Biochemist: The target is the two-component response regulator KdpE from Actinomycetes, possibly just one domain: MDIATWWQLLSADSRDWLVEHNGEPLDPSVRDEILAVNGGETNPSWWVGDSTDGESELTDSAVDWIEEFANGEQ

The starting nanobody, numbered sequentially along its chain, is: QWQLVESGGGLVQAGGSLRLSCTASGFSSSINFFGWYRQTAGNEREWVAVINSDGIAAYADSVKGRFTISRDNAKNTVYLQMNSLKPEDTAVYYCAAVILHRPVTTHWGQGTPVTVSS

This is the structural model for those sequences.
């Protein structure tokens, strides 16, 4: 699932958190929501990490997408 | 005790249609997402469709235009209308319910087999 698709499925609270903390390590609840919306699947286009380390963050491309989304809301 | 009860699977010919249902009961919190996933032998479970509490839906590319997810919040039920079925749609289909309580929890049904013959 691409970021534009799962972004719309996230709760408003999680979207607001991602905009406000864009580029920071993911809050565990926000991370779990992203994974749950995606059925536990990830995509290298927006996800950094592997299935074994438990540490996870968004790619630079995903961070840029969120910033452009937030700027486009103006 | 919570339950997810799936129904509507079976054998169908290519080009045919099936409607899957999954009814949730015994949950203490509202269900934020329903999802349909599928799995073939020897492969990882594959996302098919998801719908949030507002009725916004998303689909895997392989099913877009053929499958429709819907939900009836009054019945705590999610549906998957599968049209124009292909042999590659053959799988066990799983219902999932996601509760955005802290922590976020995902609950799985036991699966309903779908076979599409050529």
């Amino acid at each position: 699932m691409d970021i534009a698709t799962w972004w719309q499925l996230l709760s408003a609270d999680s979207r607001d958190w991602l905009v406000e903390h864009n580029g920071e390590p993911l809050d565990p609840s926000v991370r779990d929501e992203i994974l749950a919306v995606n059925g536990g699947e990830t995509n290298p286009s927006w996800w950094v990490g592997d299935s074994t380390d438990g540490e996870s963050e968004l790619t630079d491309s995903a961070v840029d997408w969120i910033e452009e989304f937030a700027n486009g809301e103006q | 005790q919570w339950q997810l009860v799936e129904s509507g699977g079976g054998l169908v010919q290519a080009g045919g249609s099936l409607r899957l249902s999954c009814t949730a009961s015994g949950f203490s919190s509202s269900i934020n997402f329903f999802g349909w996933y599928r799995q073939t032998a020897g492969n990882e479970r594959e996302w098919v469709a998801v719908i949030n509490s507002d009725g916004i839906a998303a689909y895997a590319d392989s099913v877009k235009g053929r499958f429709t997810i819907s939900r009836d919040n009054a019945k705590n039920t999610v549906y998957l209308q599968m049209n124009s079925l292909k042999p590659e749609d053959t799988a066990v289909y799983y219902c999932a319910a996601v509760i955005l309580h802290r922590p976020v929890t995902t609950h799985w049904g036991q699966g309903t087999p779908v076979t599409v013959s050529s």

Structural biologist: Every structure and outcome here is predicted, not measured.

Biochemist: The binder's Phe33, in CDR1, rests against target Leu9 and Val37. Is Phe33Tyr neutral for binding?

Structural biologist: No, it's predicted to be beneficial, and this design becomes the template for further substitutions. Tyrosine keeps both contacts and adds hydrogen bonds to target Glu33 and the Leu9 backbone, so its hydroxyl probably explains the gain.

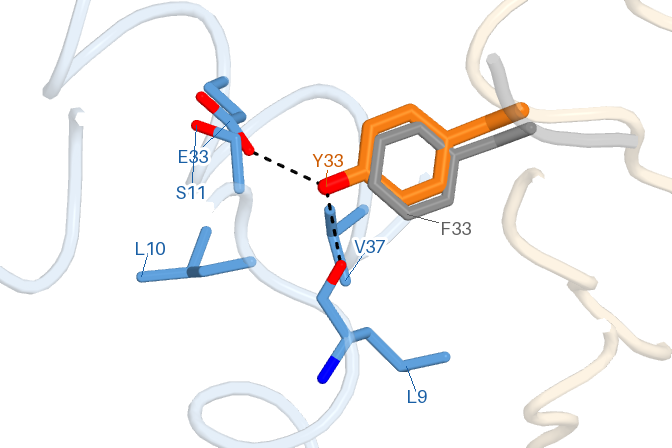
Phe33Tyr, with the old side chain gray, the new one orange, and target Leu9, Leu10, Ser11, Glu33 and Val37 blue. Dashes in these pictures mark polar contacts in a single prediction; the text follows the consensus of the predictions, so the two can differ.

Biochemist: Pro103, in CDR3, has no lasting contact with the target. Does Pro103Gly make a weaker binder?

Structural biologist: Stronger, in fact, by prediction, so it becomes the template. Glycine only grazes target Asp32, but contacts shift elsewhere: binder Tyr33, Trp47 and Ala58 now meet target Ala36, Thr5 and Leu9 respectively, while some others lapse. A more flexible loop may let the binder settle differently.

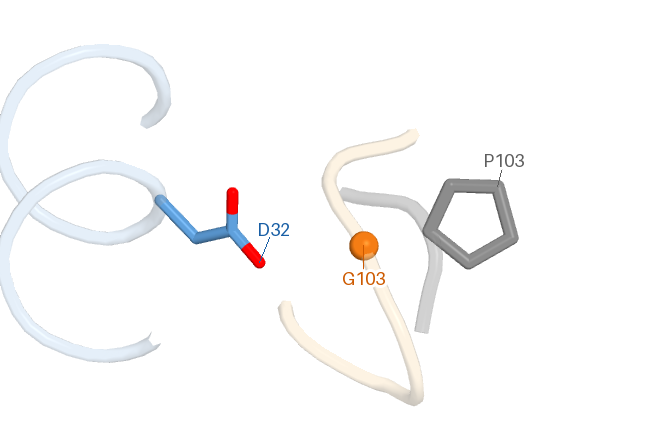
Pro103Gly near target Asp32, with the old binder overlaid on the new pose.

Biochemist: True or false: Gly103Tyr, replacing that glycine beside Asp32, costs some binding.

Structural biologist: True, predicted binding is lost, and glycine stays. Tyrosine finds no stable partner, and binder Leu100 leaves target Asp32, among other shifts. The ring may disturb the loop's fit.

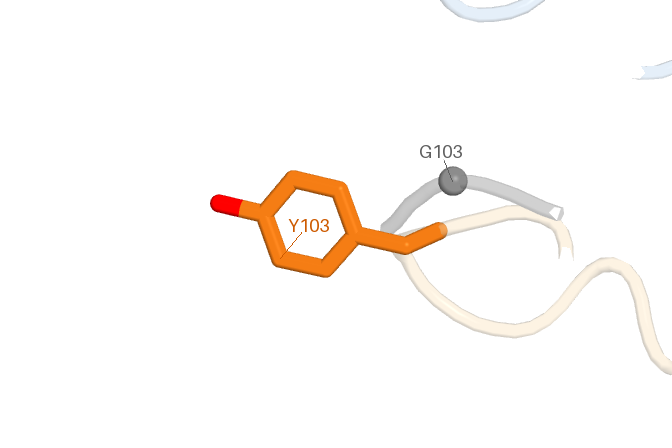
Gly103Tyr, with the old binder overlaid on the new pose.

Biochemist: Ala58, in CDR2, touches target Leu9. Is Ala58Val a neutral change?

Structural biologist: No, modelled binding improves, and valine joins the template. It reaches target Met1, Thr5 and Gln8 as well as Leu9, probably filling space that alanine leaves empty. The design gains even though binder Tyr33 loses both hydrogen bonds.

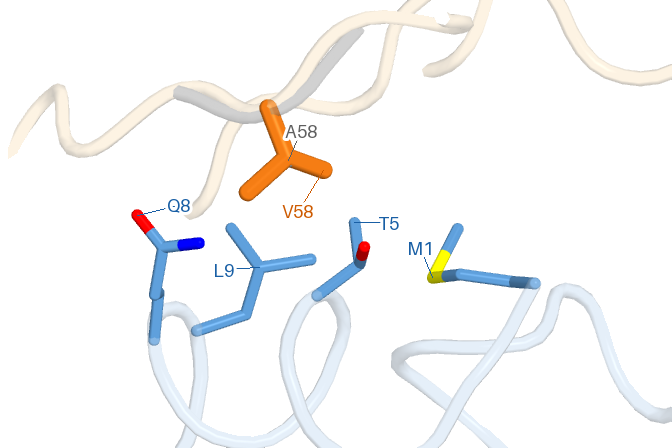
Ala58Val with target Met1, Thr5, Gln8 and Leu9.

Biochemist: Nearby in CDR2, Ile56 just brushes target Gln8 and Leu9. Does Ile56Asn weaken binding?

Structural biologist: It's computed to be equivalent, so the template stands. Asparagine still skims Leu9, and such a marginal contact apparently needn't be hydrophobic.

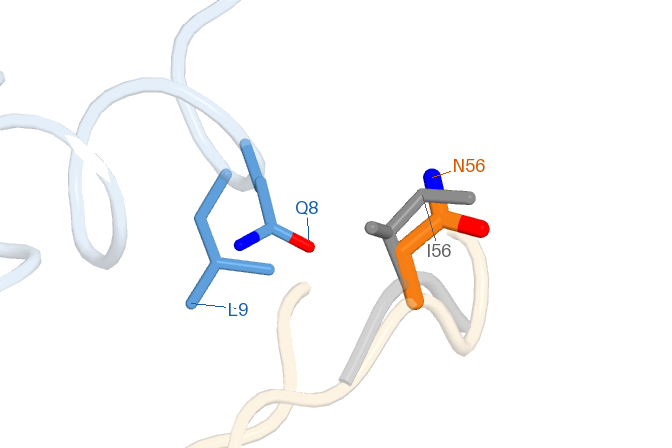
Ile56Asn with target Gln8 and Leu9.

Biochemist: Back to the binder's Gly103, lightly touching target Asp32. True or false: Gly103Asn costs binding.

Structural biologist: True, according to the prediction, so it isn't kept. Asparagine makes no persistent contact, and although binder Tyr33 gains hydrogen bonds, it leaves target Ala36, while Leu100 again leaves target Asp32. Even a modest side chain seems to unsettle this loop.

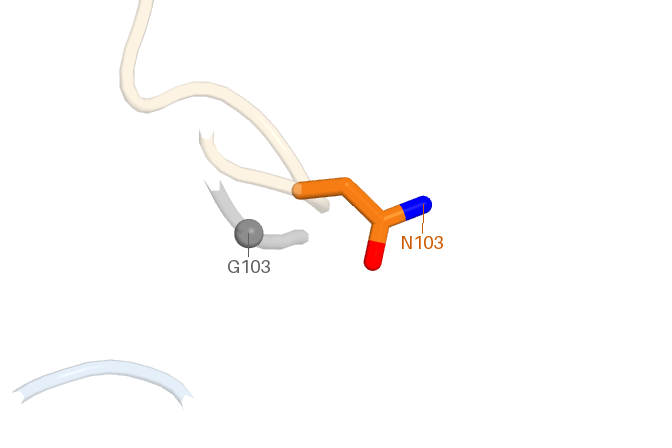
Gly103Asn, with the old binder superimposed on the new pose.

Biochemist: Asn52, in CDR2, hydrogen-bonds to the backbone of target Leu9. Is Asn52Met neutral?

Structural biologist: No, it's predicted to be severely detrimental, and asparagine stays. The complex has no reliable modelled arrangement, so I can't describe new contacts. Methionine's side chain cannot reproduce that hydrogen bond, which is a plausible cause.

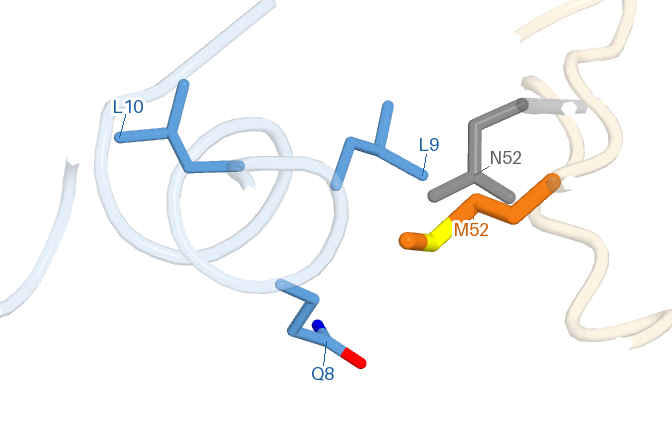
Asn52Met with target Gln8, Leu9 and Leu10.

Biochemist: Might Ile56Phe, at the binder's glancing contact with target Gln8 and Leu9, give a weaker binder?

Structural biologist: Yes, a far weaker one in the prediction, so the template keeps isoleucine. The ring lies against Gln8, but binder Asn52 loses its hydrogen bond to Leu9, and Val58 loses target Met1. The extra bulk probably pushes its CDR2 neighbours out of position.

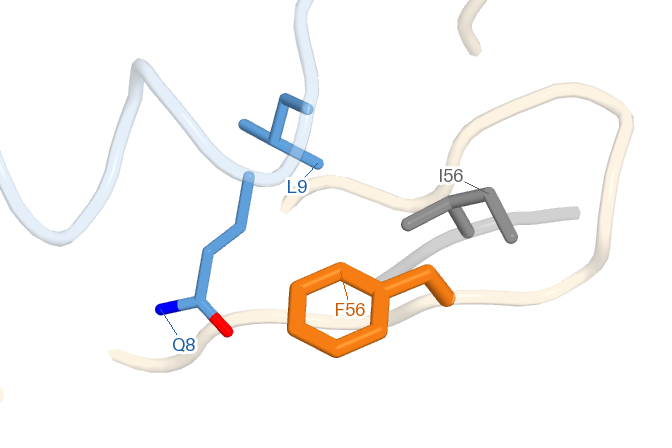
Ile56Phe with target Gln8 and Leu9.

Biochemist: The template's Tyr33 now sits against target Ala36 and Val37. True or false: Tyr33Met sacrifices binding.

Structural biologist: False; predicted binding is retained, though without a gain tyrosine stays. Methionine holds only Val37. With tyrosine's hydrogen bonds already absent from this template, a flexible hydrophobic side chain may serve about as well.

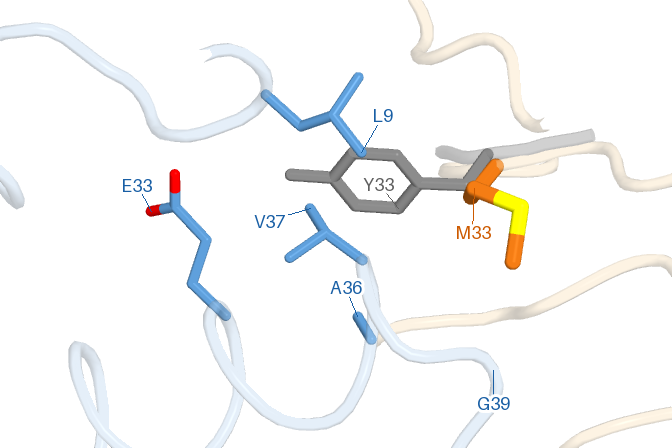
Tyr33Met with target Leu9, Glu33, Ala36, Val37 and Gly39.

Biochemist: Ile56Val trims the binder side chain that skims target Gln8 and Leu9. Is that neutral?

Structural biologist: Yes, neutral as modelled, and the template is unchanged. Valine makes the same faint contacts, suggesting that isoleucine's extra carbon contributes little.

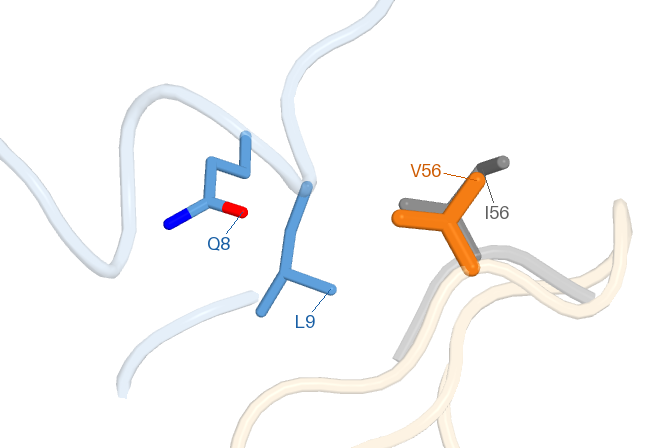
Ile56Val with target Gln8 and Leu9.

Biochemist: Thr106, in CDR3, touches target Gly39 and hydrogen-bonds to its backbone. Is the Thr106Trp design weaker?

Structural biologist: Not weaker, just equivalent in predicted binding, so threonine remains. Tryptophan gives up that bond but spreads over target Leu35, Ala36, Gly39 and Gly40, and binder Tyr33 regains its hydrogen bonds. Binder Val58 and Val104 lose some contact, so gains and losses may cancel.

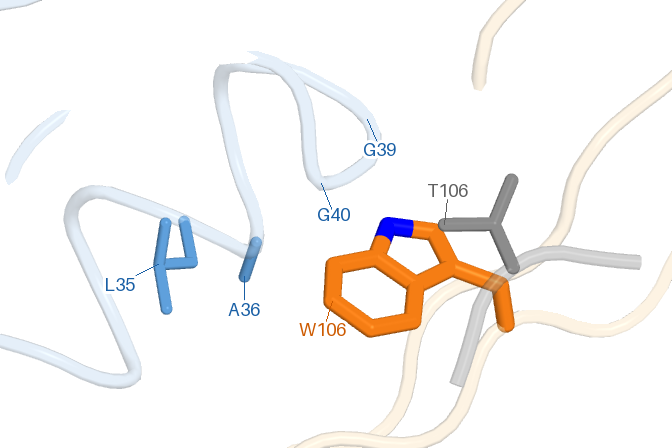
Thr106Trp with target Leu35, Ala36, Gly39 and Gly40.

Biochemist: Val104, also in CDR3, lies against Asp32, Leu35 and Ala36 on a target helix. True or false: Val104Pro costs binding.

Structural biologist: False; binding is expected to hold about level, and the template stands. Proline loses Leu35 but keeps Asp32 and Ala36. Its compact nonpolar ring seems an adequate stand-in for valine.

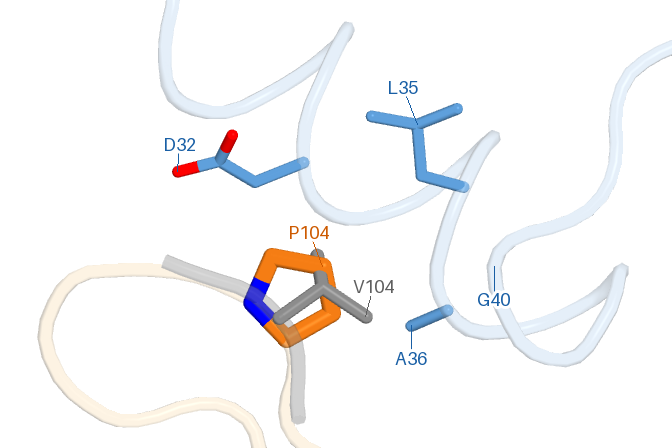
Val104Pro with target Asp32, Leu35, Ala36 and Gly40.

Biochemist: Leu100, in the same loop, covers target Asp32, Glu33 and Ala36. Is Leu100Asp neutral for binding?

Structural biologist: No, the computed effect is very detrimental, and leucine stays. Aspartate holds no stable contact, and binder Val104 slips off Ala36. The substitution removes hydrophobic surface and puts a negative charge beside two acidic target residues, which probably repel it.

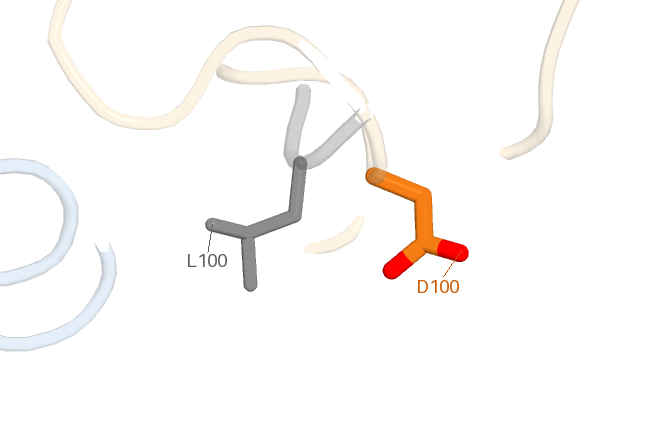
Leu100Asp, with the old binder overlaid on the new pose.

Biochemist: Would Gly103Thr, replacing the binder glycine that grazes target Asp32, make a weaker binder?

Structural biologist: Yes, weaker by prediction, so glycine is kept. Threonine finds no lasting contact, and binder Tyr33 and Leu100 lose target Ala36 and Asp32 respectively, as with tyrosine and asparagine here. The loop may need a backbone shape or close fit that glycine allows best.

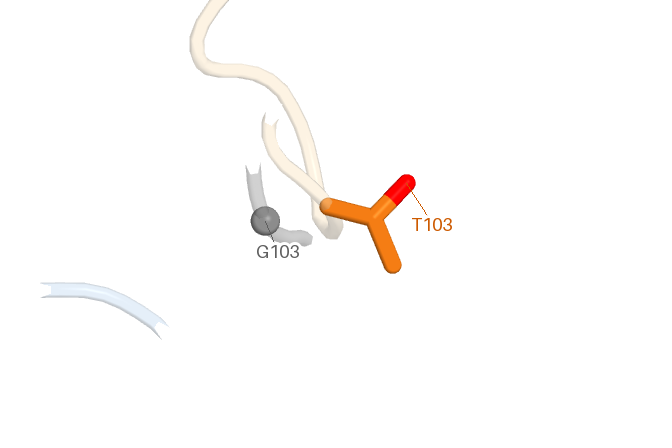
Gly103Thr, with the old binder superimposed on the new pose.

Biochemist: Val50, in CDR2, meets target Met1 and Leu9. True or false: Val50Pro gives up some binding.

Structural biologist: True, modelled binding falls, and valine remains. Proline touches the same residues, so its own contacts don't explain the drop, although binder Val58 loses Met1. Lacking a backbone amide hydrogen, proline might distort the strand it sits in.

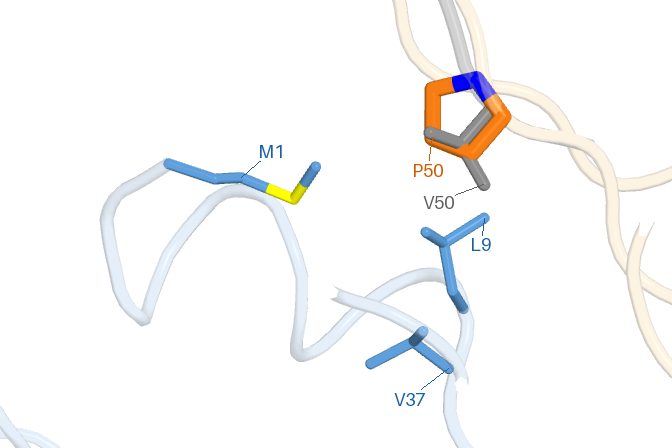
Val50Pro with target Met1, Leu9 and Val37.

Biochemist: Val98, in CDR3, contacts target Ala36. Is Val98Met a neutral substitution?

Structural biologist: No, it's predicted to help, and it enters the template. Methionine keeps Ala36 and extends to target Gly39, while binder Ile56 settles onto target Leu9. The longer side chain probably covers the end of the helix more fully.

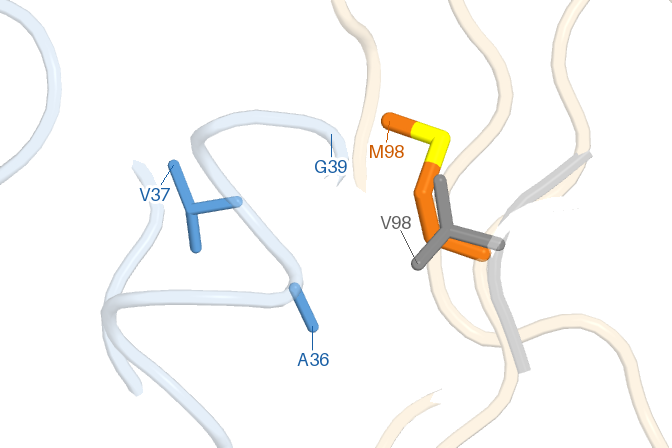
Val98Met with target Ala36, Val37 and Gly39.

Biochemist: Which design comes out best overall?

Structural biologist: Phe33Tyr + Ala58Val + Val98Met + Pro103Gly, which has a confidently modelled interface and is predicted to bind far better than the starting nanobody. Its sequence is: QWQLVESGGGLVQAGGSLRLSCTASGFSSSINYFGWYRQTAGNEREWVAVINSDGIAVYADSVKGRFTISRDNAKNTVYLQMNSLKPEDTAVYYCAAMILHRGVTTHWGQGTPVTVSS

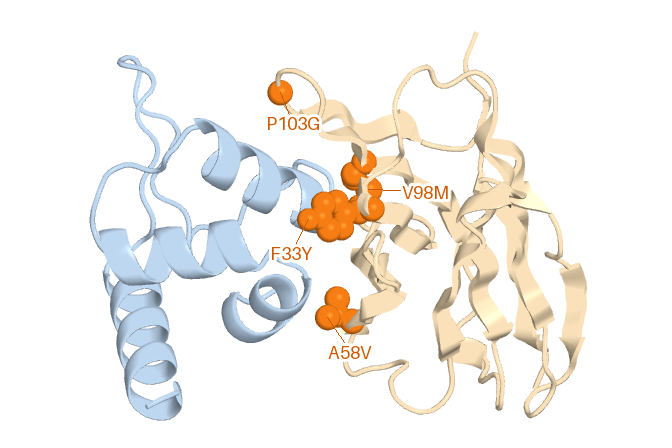
The whole final complex, with the target pale blue, the binder pale orange and the side chains that differ from the start as orange spheres.

Biochemist: So what does this target want from a binder?

Structural biologist: The predictions favor mostly nonpolar coverage of two patches. On the first, target Met1, Thr5, Gln8 and Leu9 meet binder Trp47, Val50 and Val58, with valine preferred to alanine at 58 and Asn52 supplying a hydrogen bond to the Leu9 backbone. On the second, from target Asp32 to Gly39, they favor leucine at binder position 100, methionine at 98 and tyrosine or methionine at 33. Valine or proline suits 104, and threonine or tryptophan suits 106. Glycine is preferred at 103, apparently for the way it lets its neighbours sit.

The predictions argue against a negative charge at 100, methionine in place of Asn52, proline at 50 and every side chain tried at 103. Position 56 accepts isoleucine, valine or asparagine, but phenylalanine's bulky ring is best avoided there.